Side-chain changes in a nanobody directed at a Shouchella DUF5082 protein

The target is a DUF5082 domain-containing protein from Shouchella, and the sequence used may represent a single domain. The site is a helical surface on which lysines and arginines surround a patch of leucine, isoleucine and alanine. All structures and binding outcomes here are computed predictions, not measurements.

Target sequence: MSDLQSVIQSMREVQQRLDNSSKTIFGLAKAKAESEKAYKIALRQEILTLKAAGHPATLILELAKGNEKIASLRLDRDIARETYKAGLDAMNNLRTEASLLQSILRWQNDMGS

Starting nanobody sequence: QVQLQESGGGLVQAGGSLRLSCAASGSIFSIDGMGWYRQAPGKQRELVAHSGSDGTTYYADSVKGRFTISRDNAKNTVYLQMNSLKPEDTAVYYCNALVEISDDDYADYWGQGTQVTVSS

Predicted complex (target, then binder):
């Protein structure tokens, strides 16, 4: 049976992890935005290069997306998007844990009264 | 959906100048670049000039130094200043808008074209 001090210590640890998670999320959001920008700029420039080379309009986007550099930047963007989503999910799990600990503390306090 | 309206074409003597205009309307927030193509009779449509929203510009080798593309973002209008015109510049000039449909997809929108005729 957890005592009151054990629950309070768990709440302090969750609060520290929430604070750290918030700082991490800002970094992930920045990395996501930077990867999206890099991909968009490169894709647009490749489209223009293919237009200047006279490729048929119906093929230009397919050819641009098939370029190795463009495909690599698309992968980087997709990874950064998924990493950001995972960071948000982890923070939401911490909030759920904090809510559970609050309920346990309230129940233990009521039992001690 | 983007609609493009060209103007400024016409007949001009060799060595003369014309200024083409293309006004964009509709879903203009998605326009990623605008430019000009031309098509002479019996030839394929070719890119003449392009102005990207990122500040990039392109000119075909045949028009470098003679043509200048510019944009007025407040009016959503692109201009093509054509100087030192030659008979080989005779063509229908089409305005083009490169529009971002989604993160990974672009589409081209076209005007109806304006005739430029350069007489010797």
């Amino acid at each position: 049976m957890s005592d009151l001090q054990s629950v309070i210590q768990s709440m302090r640890e969750v609060q520290q992890r929430l604070d750290n998670s918030s700082k991490t999320i800002f970094g992930l959001a920045k990395a996501k935005a930077e990867s999206e920008k890099a991909y968009k700029i490169a894709l647009r420039q490749e489209i223009l290069t293919l237009k200047a080379a006279g490729h048929p309009a119906t093929l230009i986007l397919e050819l641009a997306k098939g370029n190795e550099k463009i495909a690599s930047l698309r992968l980087d963007r997709d990874i950064a998007r998924e990493t950001y989503k995972a960071g948000l999910d982890a923070m939401n799990n911490l909030r759920t844990e904090a809510s559970l600990l609050q309920s346990i503390l309230r129940w233990q306090n009521d039992m001690g009264s | 959906q983007v609609q493009l309206q060209e103007s400024g074409g016409g007949l001009v003597q060799a060595g003369g100048s014309l200024r083409l205009s293309c006004a964009a309307s509709g879903s203009i927030f998605s326009i990623d670049g605008m430019g000009w193509y031309r098509q002479a009779p019996g030839k394929q449509r070719e890119l003449v000039a392009h102005s990207g929203s990122d500040g990039t510009t392109y000119y075909a080798d045949s028009v470098k130094g003679r043509f200048t593309i510019s944009r007025d973002n407040a009016k959503n209008t692109v201009y093509l200043q054509m100087n030192s015109l030659k008979p080989e510049d005779t063509a229908v000039y089409y305005c083009n808008a490169l529009v971002e449909i989604s993160d990974d997809d672009y589409a081209d929108y076209w005007g109806q074209g304006t005739q430029v005729t350069v007489s010797s």

Numbering is sequential along each chain and follows no antibody scheme. In the starting model, binder Asp32 of CDR1 and Asp54 of CDR2 pair with target Arg44, while binder His50 and Tyr58 rest on target Leu48. The acidic CDR3 reaches target Lys40, Lys51, Lys65, Arg77 and Arg81. Each step changes the incumbent, the best design so far, which is replaced only when a variant ranks higher.

Step 1. Entry for Asp104→Tyr: relative to the incumbent, predicted binding deteriorates sharply. The CDR3 aspartate forms a salt bridge with target Arg77, a hydrogen bond with target Tyr39 and a backbone hydrogen bond with target Lys65. The variant cannot be placed reliably, plausibly because a bulky, neutral ring is a poor substitute for a carboxylate facing arginine.

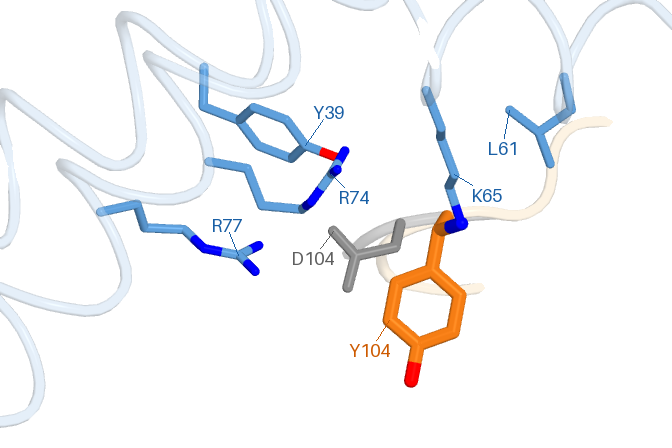
Asp104→Tyr near target Tyr39, Lys65 and Arg77, with the old side chain gray, the new one orange and target residues blue. The close-ups each come from a single predicted structure, whose polar contacts are dashed; the discussion ignores those that don't recur across predictions.

Step 2. Tyr58→Asn + Asp103→Glu + Tyr106→Phe + Asp108→Glu is a heavy loser for predicted binding. In the incumbent, the tyrosines cover the target's hydrophobic patch and the aspartates pair with target Arg81 and Lys51. No dependable complex emerges. Removing the ring at 58 or lengthening the acids could be responsible, but the effects cannot be separated.

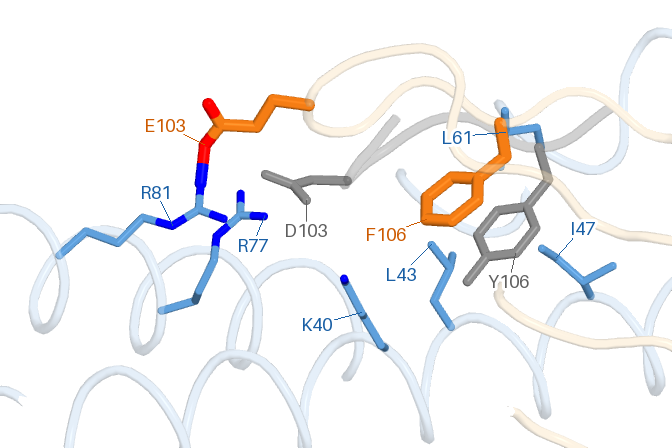
Tyr106→Phe and Asp103→Glu with target Leu43, Ile47, Arg77 and Arg81.

Step 3. Put simply, Glu100→Asp + Asp104→Glu + Tyr106→Phe + Asp108→Gln is expected to leave the binder sticking about as tightly as before. Among these CDR3 residues, Asp100 keeps the salt bridge to target Lys40, and Phe106 extends its packing from target Leu43 and Ile47 to Lys40 and Arg44. Glu104 lies against target Arg77 without the charge pair, and Gln108 holds target Lys51 by a hydrogen bond instead of a salt bridge. Gains and losses may cancel, and the starting design remains the incumbent.

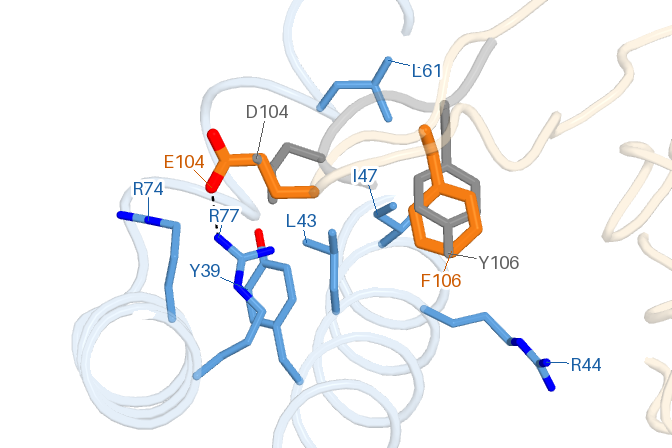
Asp104→Glu and Tyr106→Phe with target Tyr39, Leu43, Ile47 and Arg77.

Step 4. With Asp32→Glu + Tyr58→Leu + Asp108→Asn, the design likely ranks below the incumbent as a binder. The changes lengthen a partner of target Arg44, shrink the cover over target Leu48 and Ala52, and neutralize the partner of target Lys51. The resulting model is too uncertain to show which matters.

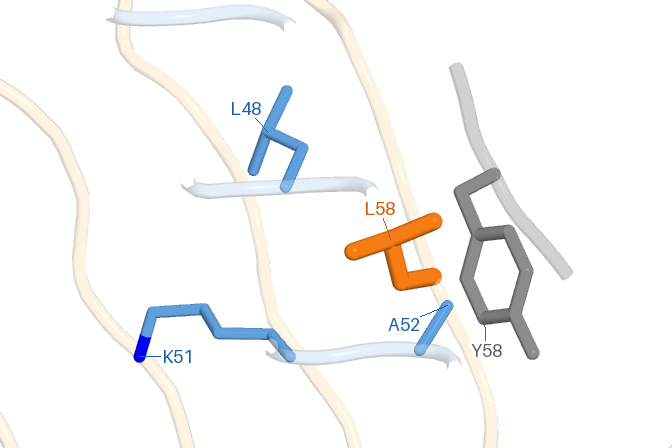
Tyr58→Leu beside target Leu48, Lys51 and Ala52.

Step 5. Against the incumbent, Gly33→Ala + Tyr58→Trp + Asp105→Ser + Tyr106→Phe wins on predicted affinity. Ala33 in CDR1 packs against target Arg44, where glycine made no lasting contact, and Trp58 sets a larger ring on target Leu48 and Ala52. Phe106 again spreads across target Lys40, Leu43, Arg44 and Ile47, while Ser105 gives up the salt bridge to target Lys65. Added nonpolar contact may outweigh that loss, although no change can be credited alone. All four are carried forward.

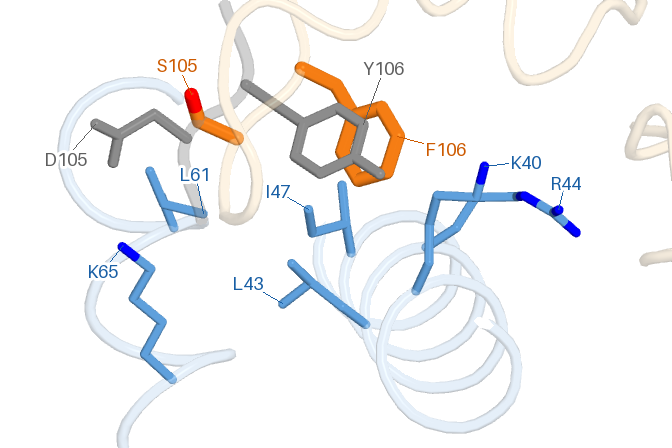
Tyr106→Phe and Asp105→Ser with target Leu43, Ile47, Leu61 and Lys65.

Step 6. Phe106→Asp on the target: probable impairment. The aspartate leaves the surface around target Leu43 and Ile47, contacting target Leu61 and pairing with target Lys65 instead. The binder shifts, and its Ala33 loses target Arg44. The new salt bridge apparently cannot repay the loss of aromatic packing.

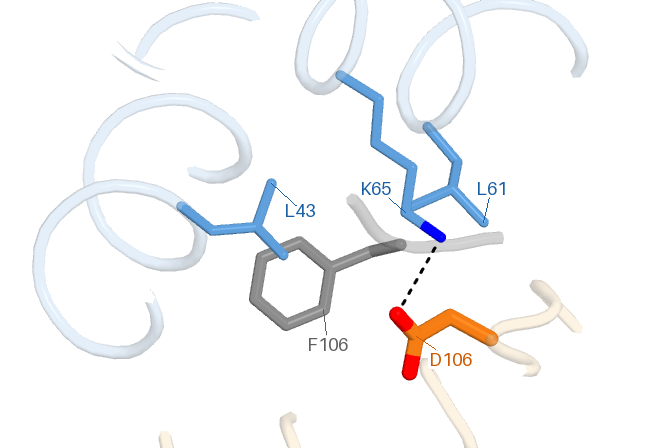
Phe106→Asp with target Leu43, Leu61 and Lys65, the old binder superposed on the new pose.

Step 7. Entry for Asp32→Val + Gly52→Ala + Asp103→Glu: modelled binding deteriorates. Val32 rests on target Arg44 but cannot keep the aspartate's salt bridges to target Lys40 and Arg44. Ala52 in CDR2 only grazes target Leu48, and Glu103 reaches target Arg77 as well as Arg81. The binder moves and its Ala33, Leu47 and Asp54 lose packing contacts, which may outweigh the extra charge pair.

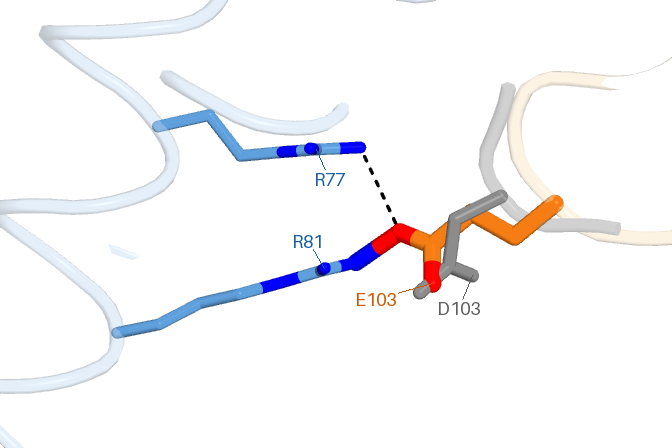
Asp103→Glu with target Arg77 and Arg81.

Step 8. Ala33→Lys + Gly52→Ser + Phe106→Leu is a clear loser for predicted binding, by a wide margin. No trustworthy binding geometry is obtained. Lys33 puts a positive charge where alanine met target Arg44, Ser52 adds a side chain near that same arginine, and Leu106 replaces the ring over target Leu43 and Ile47. Any of these could contribute.

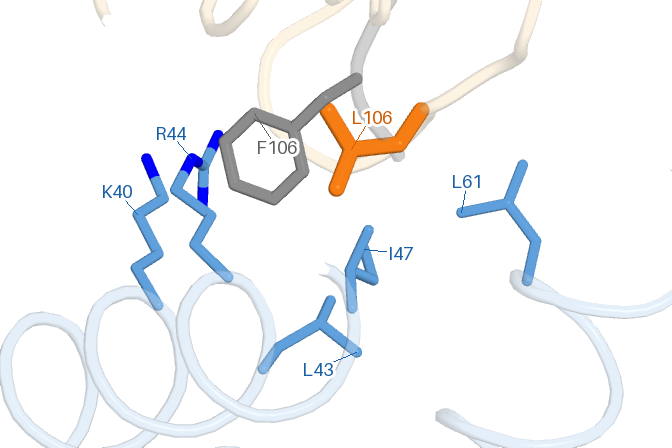
Phe106→Leu among target Lys40, Leu43, Arg44 and Ile47.

Step 9. Put simply, Asp108→Ser is predicted to make the binder stick far less tightly. The aspartate forms a salt bridge with target Lys51, and the serine variant yields no reliable complex. Serine is probably too short, as well as uncharged, to hold the lysine. The longer Gln108 still reaches it in step 3, albeit alongside other changes.

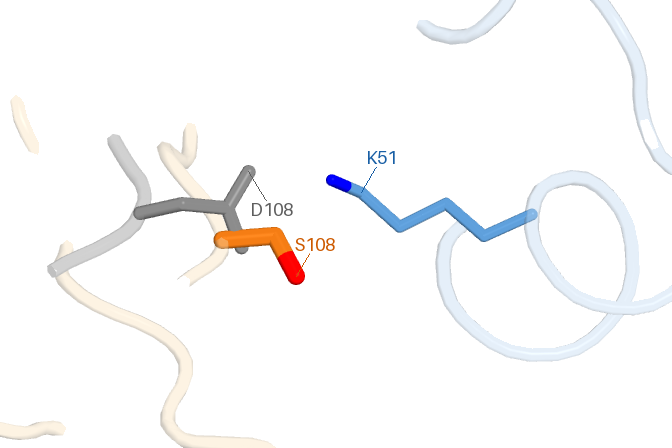
Asp108→Ser beside target Lys51.

Step 10. With Ser102→Asp, the design likely ranks above the incumbent as a binder. The CDR3 serine has no persistent target contact, whereas Asp102 gains a backbone hydrogen bond with target Lys40. No salt bridge appears, so the benefit may come from loop shape or from general attraction to a basic surface. The change is carried forward.

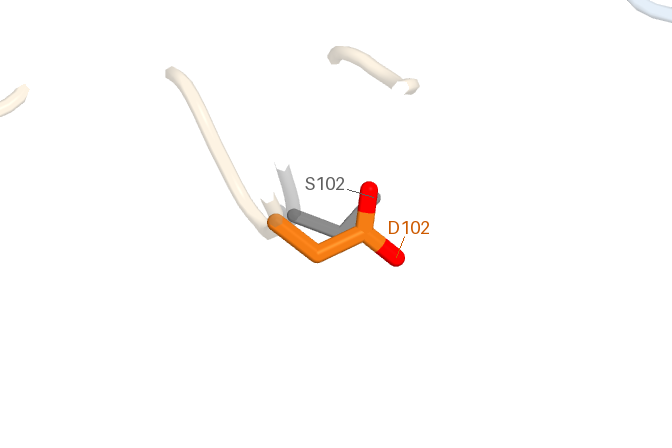
Ser102→Asp, with no target residue near enough to be drawn.

Step 11. Against the incumbent, His50→Asn + Ser53→Lys + Glu100→Asp wins on computed affinity. In CDR2, Asn50 still rests on target Leu48 and Lys53, like the serine, only brushes target Arg44. Asp100 retains the salt bridge to target Lys40, and binder Ser105 gains a backbone hydrogen bond with that lysine. The shorter acid might draw CDR3 closer, but such similar contacts explain little. All three changes are carried forward.

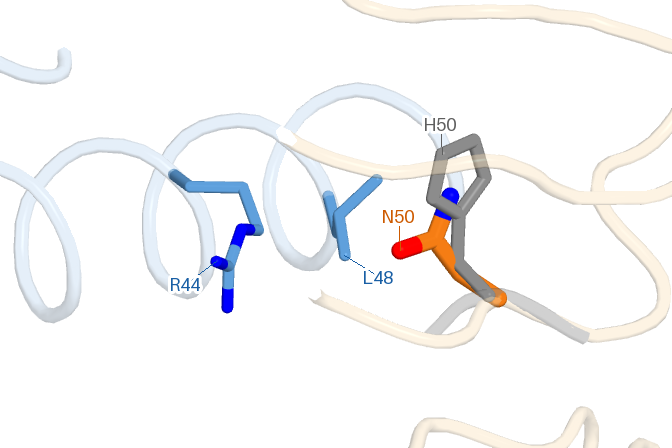
His50→Asn with target Arg44 and Leu48.

Step 12. Phe106→Trp on the target: probable wash. The indole covers target Lys40, Leu43, Arg44 and Ile47, as the phenyl ring does. Binder Thr57 and Trp58 gain hydrogen bonds to target Gln45 and Thr49, respectively, but binder Asp104 loses its salt bridge to target Arg77. The patch seems to accept either ring, and Phe106 stays.

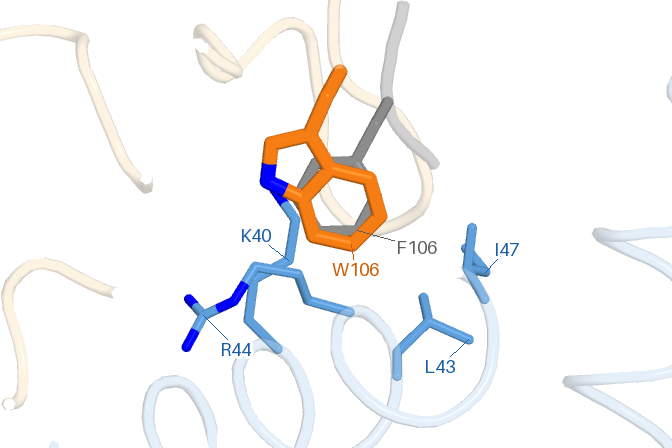
Phe106→Trp against target Lys40, Leu43, Arg44 and Ile47.

Step 13. Entry for Phe106→Asp, now in the updated incumbent: predicted binding deteriorates severely. This time the variant has no credible placement on the target. As in step 6, the likely cause is a small, charged group replacing a ring that covers target Leu43 and Ile47.

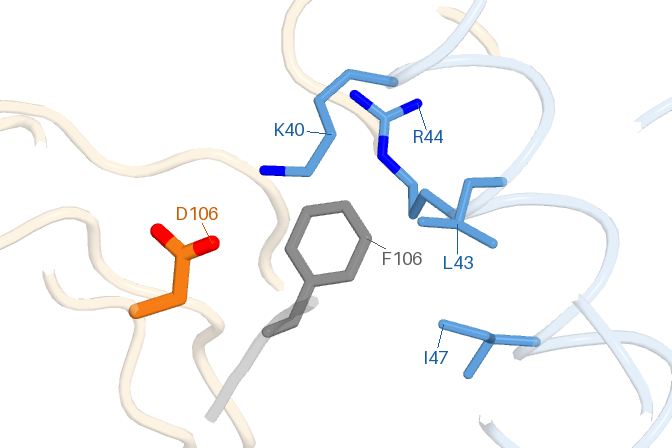
Phe106→Asp with target Lys40, Leu43, Arg44 and Ile47, the variant superposed on the earlier design's pose.

Step 14. Gly52→Ser is a decided loser for modelled binding, ranking far below the incumbent. Glycine makes only marginal contact with target Arg44, and serine adds little beyond brushing target Leu48. Elsewhere, binder Ala33, Leu47 and Asp54 lose their packing on target Arg44, Leu48 and Ile41, respectively. A side chain here may disturb the seating of CDR2 and its neighbors, in keeping with step 7.

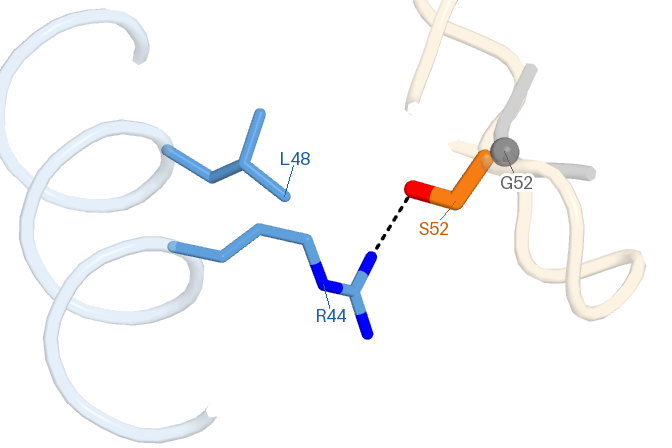
Gly52→Ser with target Arg44 and Leu48, the old binder superposed on the new pose.

Step 15. Put simply, Gly52→Gln is expected to make the binder stick less tightly. Glutamine likewise only skims target Arg44, while binder Ala33 loses its packing and Asp54 its salt bridge with that residue. The penalty is smaller than for serine, so bulk alone is no explanation. The loop may depend on glycine's backbone freedom.

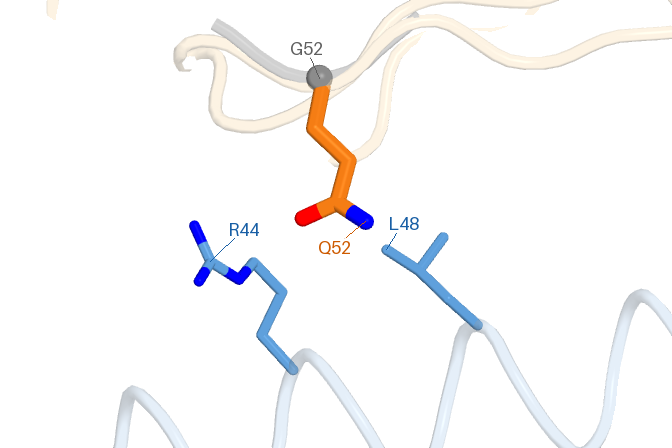
Gly52→Gln with target Arg44 and Leu48, the old binder superposed on the new pose.

Step 16. With Asp104→Leu, the design likely ranks far below the incumbent as a binder. Leucine forfeits the bonds to target Tyr39 and Arg77 and scarcely reaches target Leu61. The binder shifts, and although its Asp103 takes over a hydrogen bond to target Tyr39, its Asp32 no longer pairs with target Arg44. This suggests that Asp104 helps position the whole interface.

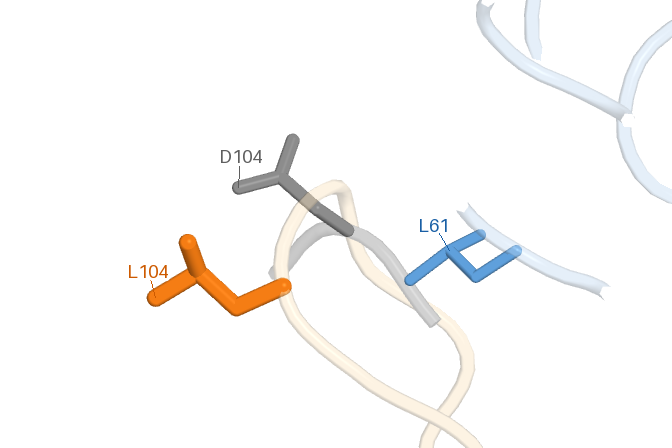
Asp104→Leu with target Leu61, the old binder superposed on the new pose.

Step 17. Against the incumbent, Thr56→Ser + Asp100→Ser + Asp103→Glu + Asp108→Glu loses on predicted affinity. Ser56 in CDR2 trades packing on target Gln45 for a hydrogen bond to target Arg44. Ser100 reduces the salt bridge with target Lys40 to a hydrogen bond, while the glutamates keep the pairings with target Arg81 and Lys51. The lost charge is one plausible cause, but it is not isolated.

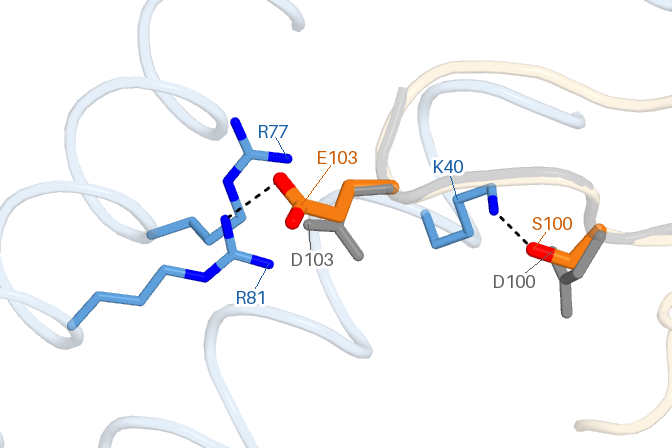
Asp103→Glu and Asp100→Ser with target Lys40, Arg77 and Arg81.

Step 18. Asp104→Ile on the target: probable impairment, and a large one. Isoleucine makes a backbone hydrogen bond with target Tyr39 but cannot pair with target Arg77. Binder Thr56 and Trp58 also lose their packing on target Gln45 and Leu48. As with tyrosine and leucine, an uncharged side chain seems ill suited to this polar spot.

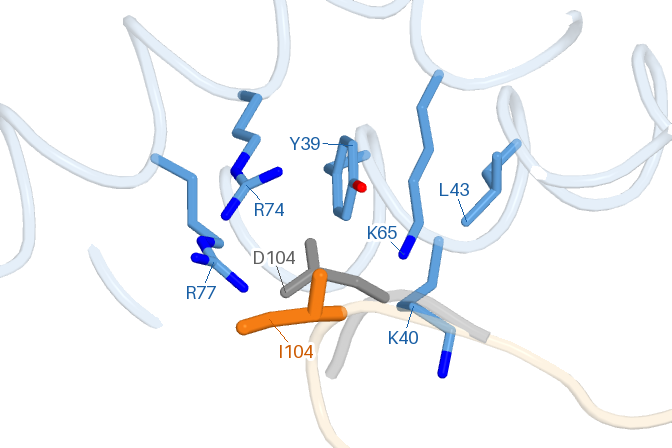
Asp104→Ile with target Tyr39, Lys65, Arg74 and Arg77.

Step 19. Entry for Ala33→Ile + Asp54→Ser + Leu98→Glu + Asp104→Glu: computed binding deteriorates greatly. The variant cannot be positioned with confidence. Ile33 adds bulk and Ser54 removes a charge beside target Arg44, while Glu98 in CDR3 brings an acid near target Leu48. Glu104 lengthens the partner of target Arg77, but it is tolerated in the combination of step 3 and cannot be singled out.

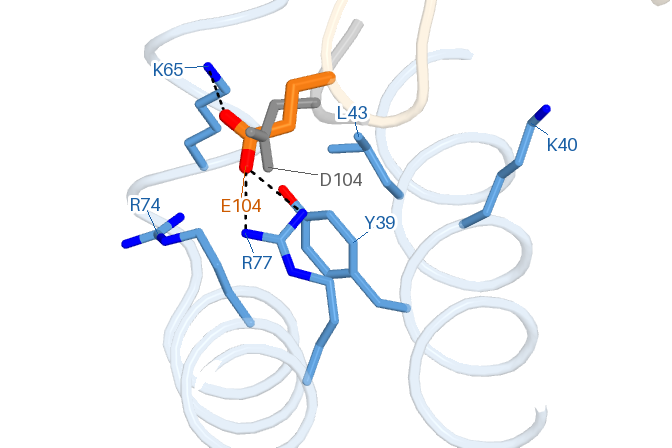
Asp104→Glu with target Tyr39, Lys65, Arg74 and Arg77.

The best design overall is that of step 11, which carries Gly33→Ala + His50→Asn + Ser53→Lys + Tyr58→Trp + Glu100→Asp + Ser102→Asp + Asp105→Ser + Tyr106→Phe. Its predicted binding is far better than that of the start, and its modelled interface is moderately confident.

Final nanobody sequence: QVQLQESGGGLVQAGGSLRLSCAASGSIFSIDAMGWYRQAPGKQRELVANSGKDGTTWYADSVKGRFTISRDNAKNTVYLQMNSLKPEDTAVYYCNALVDIDDDSFADYWGQGTQVTVSS

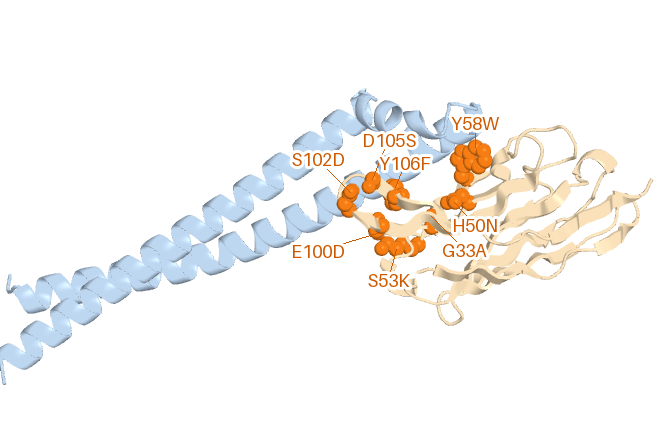
The final complex, with the target pale blue, the binder pale orange and side chains that differ from the start as orange spheres.

For this target, the predictions favor aromatic cover of the hydrophobic patch, surrounded by acids that meet the basic residues. Binder position 106 suits phenylalanine or tryptophan over target Leu43 and Ile47. Binder Trp58 covers target Leu48 and Ala52, and a small Ala33 fits against target Arg44, though both are supported only in combination. Among the acids, single changes give the firmest support to binder Asp104 at target Tyr39 and Arg77, binder Asp108 at target Lys51, and binder Asp102 near target Lys40. Binder Asp32 and Asp54 at target Arg44, Asp100 at target Lys40 and Asp103 at target Arg81 complete the charge pairing.

The predictions argue against an acid at binder position 106, hydrophobic or aromatic residues at 104, serine at 108, and replacing Gly52, despite its slight contact with the target. Glutamate at 103 appears only in combinations that rank lower, so aspartate is the safer choice there.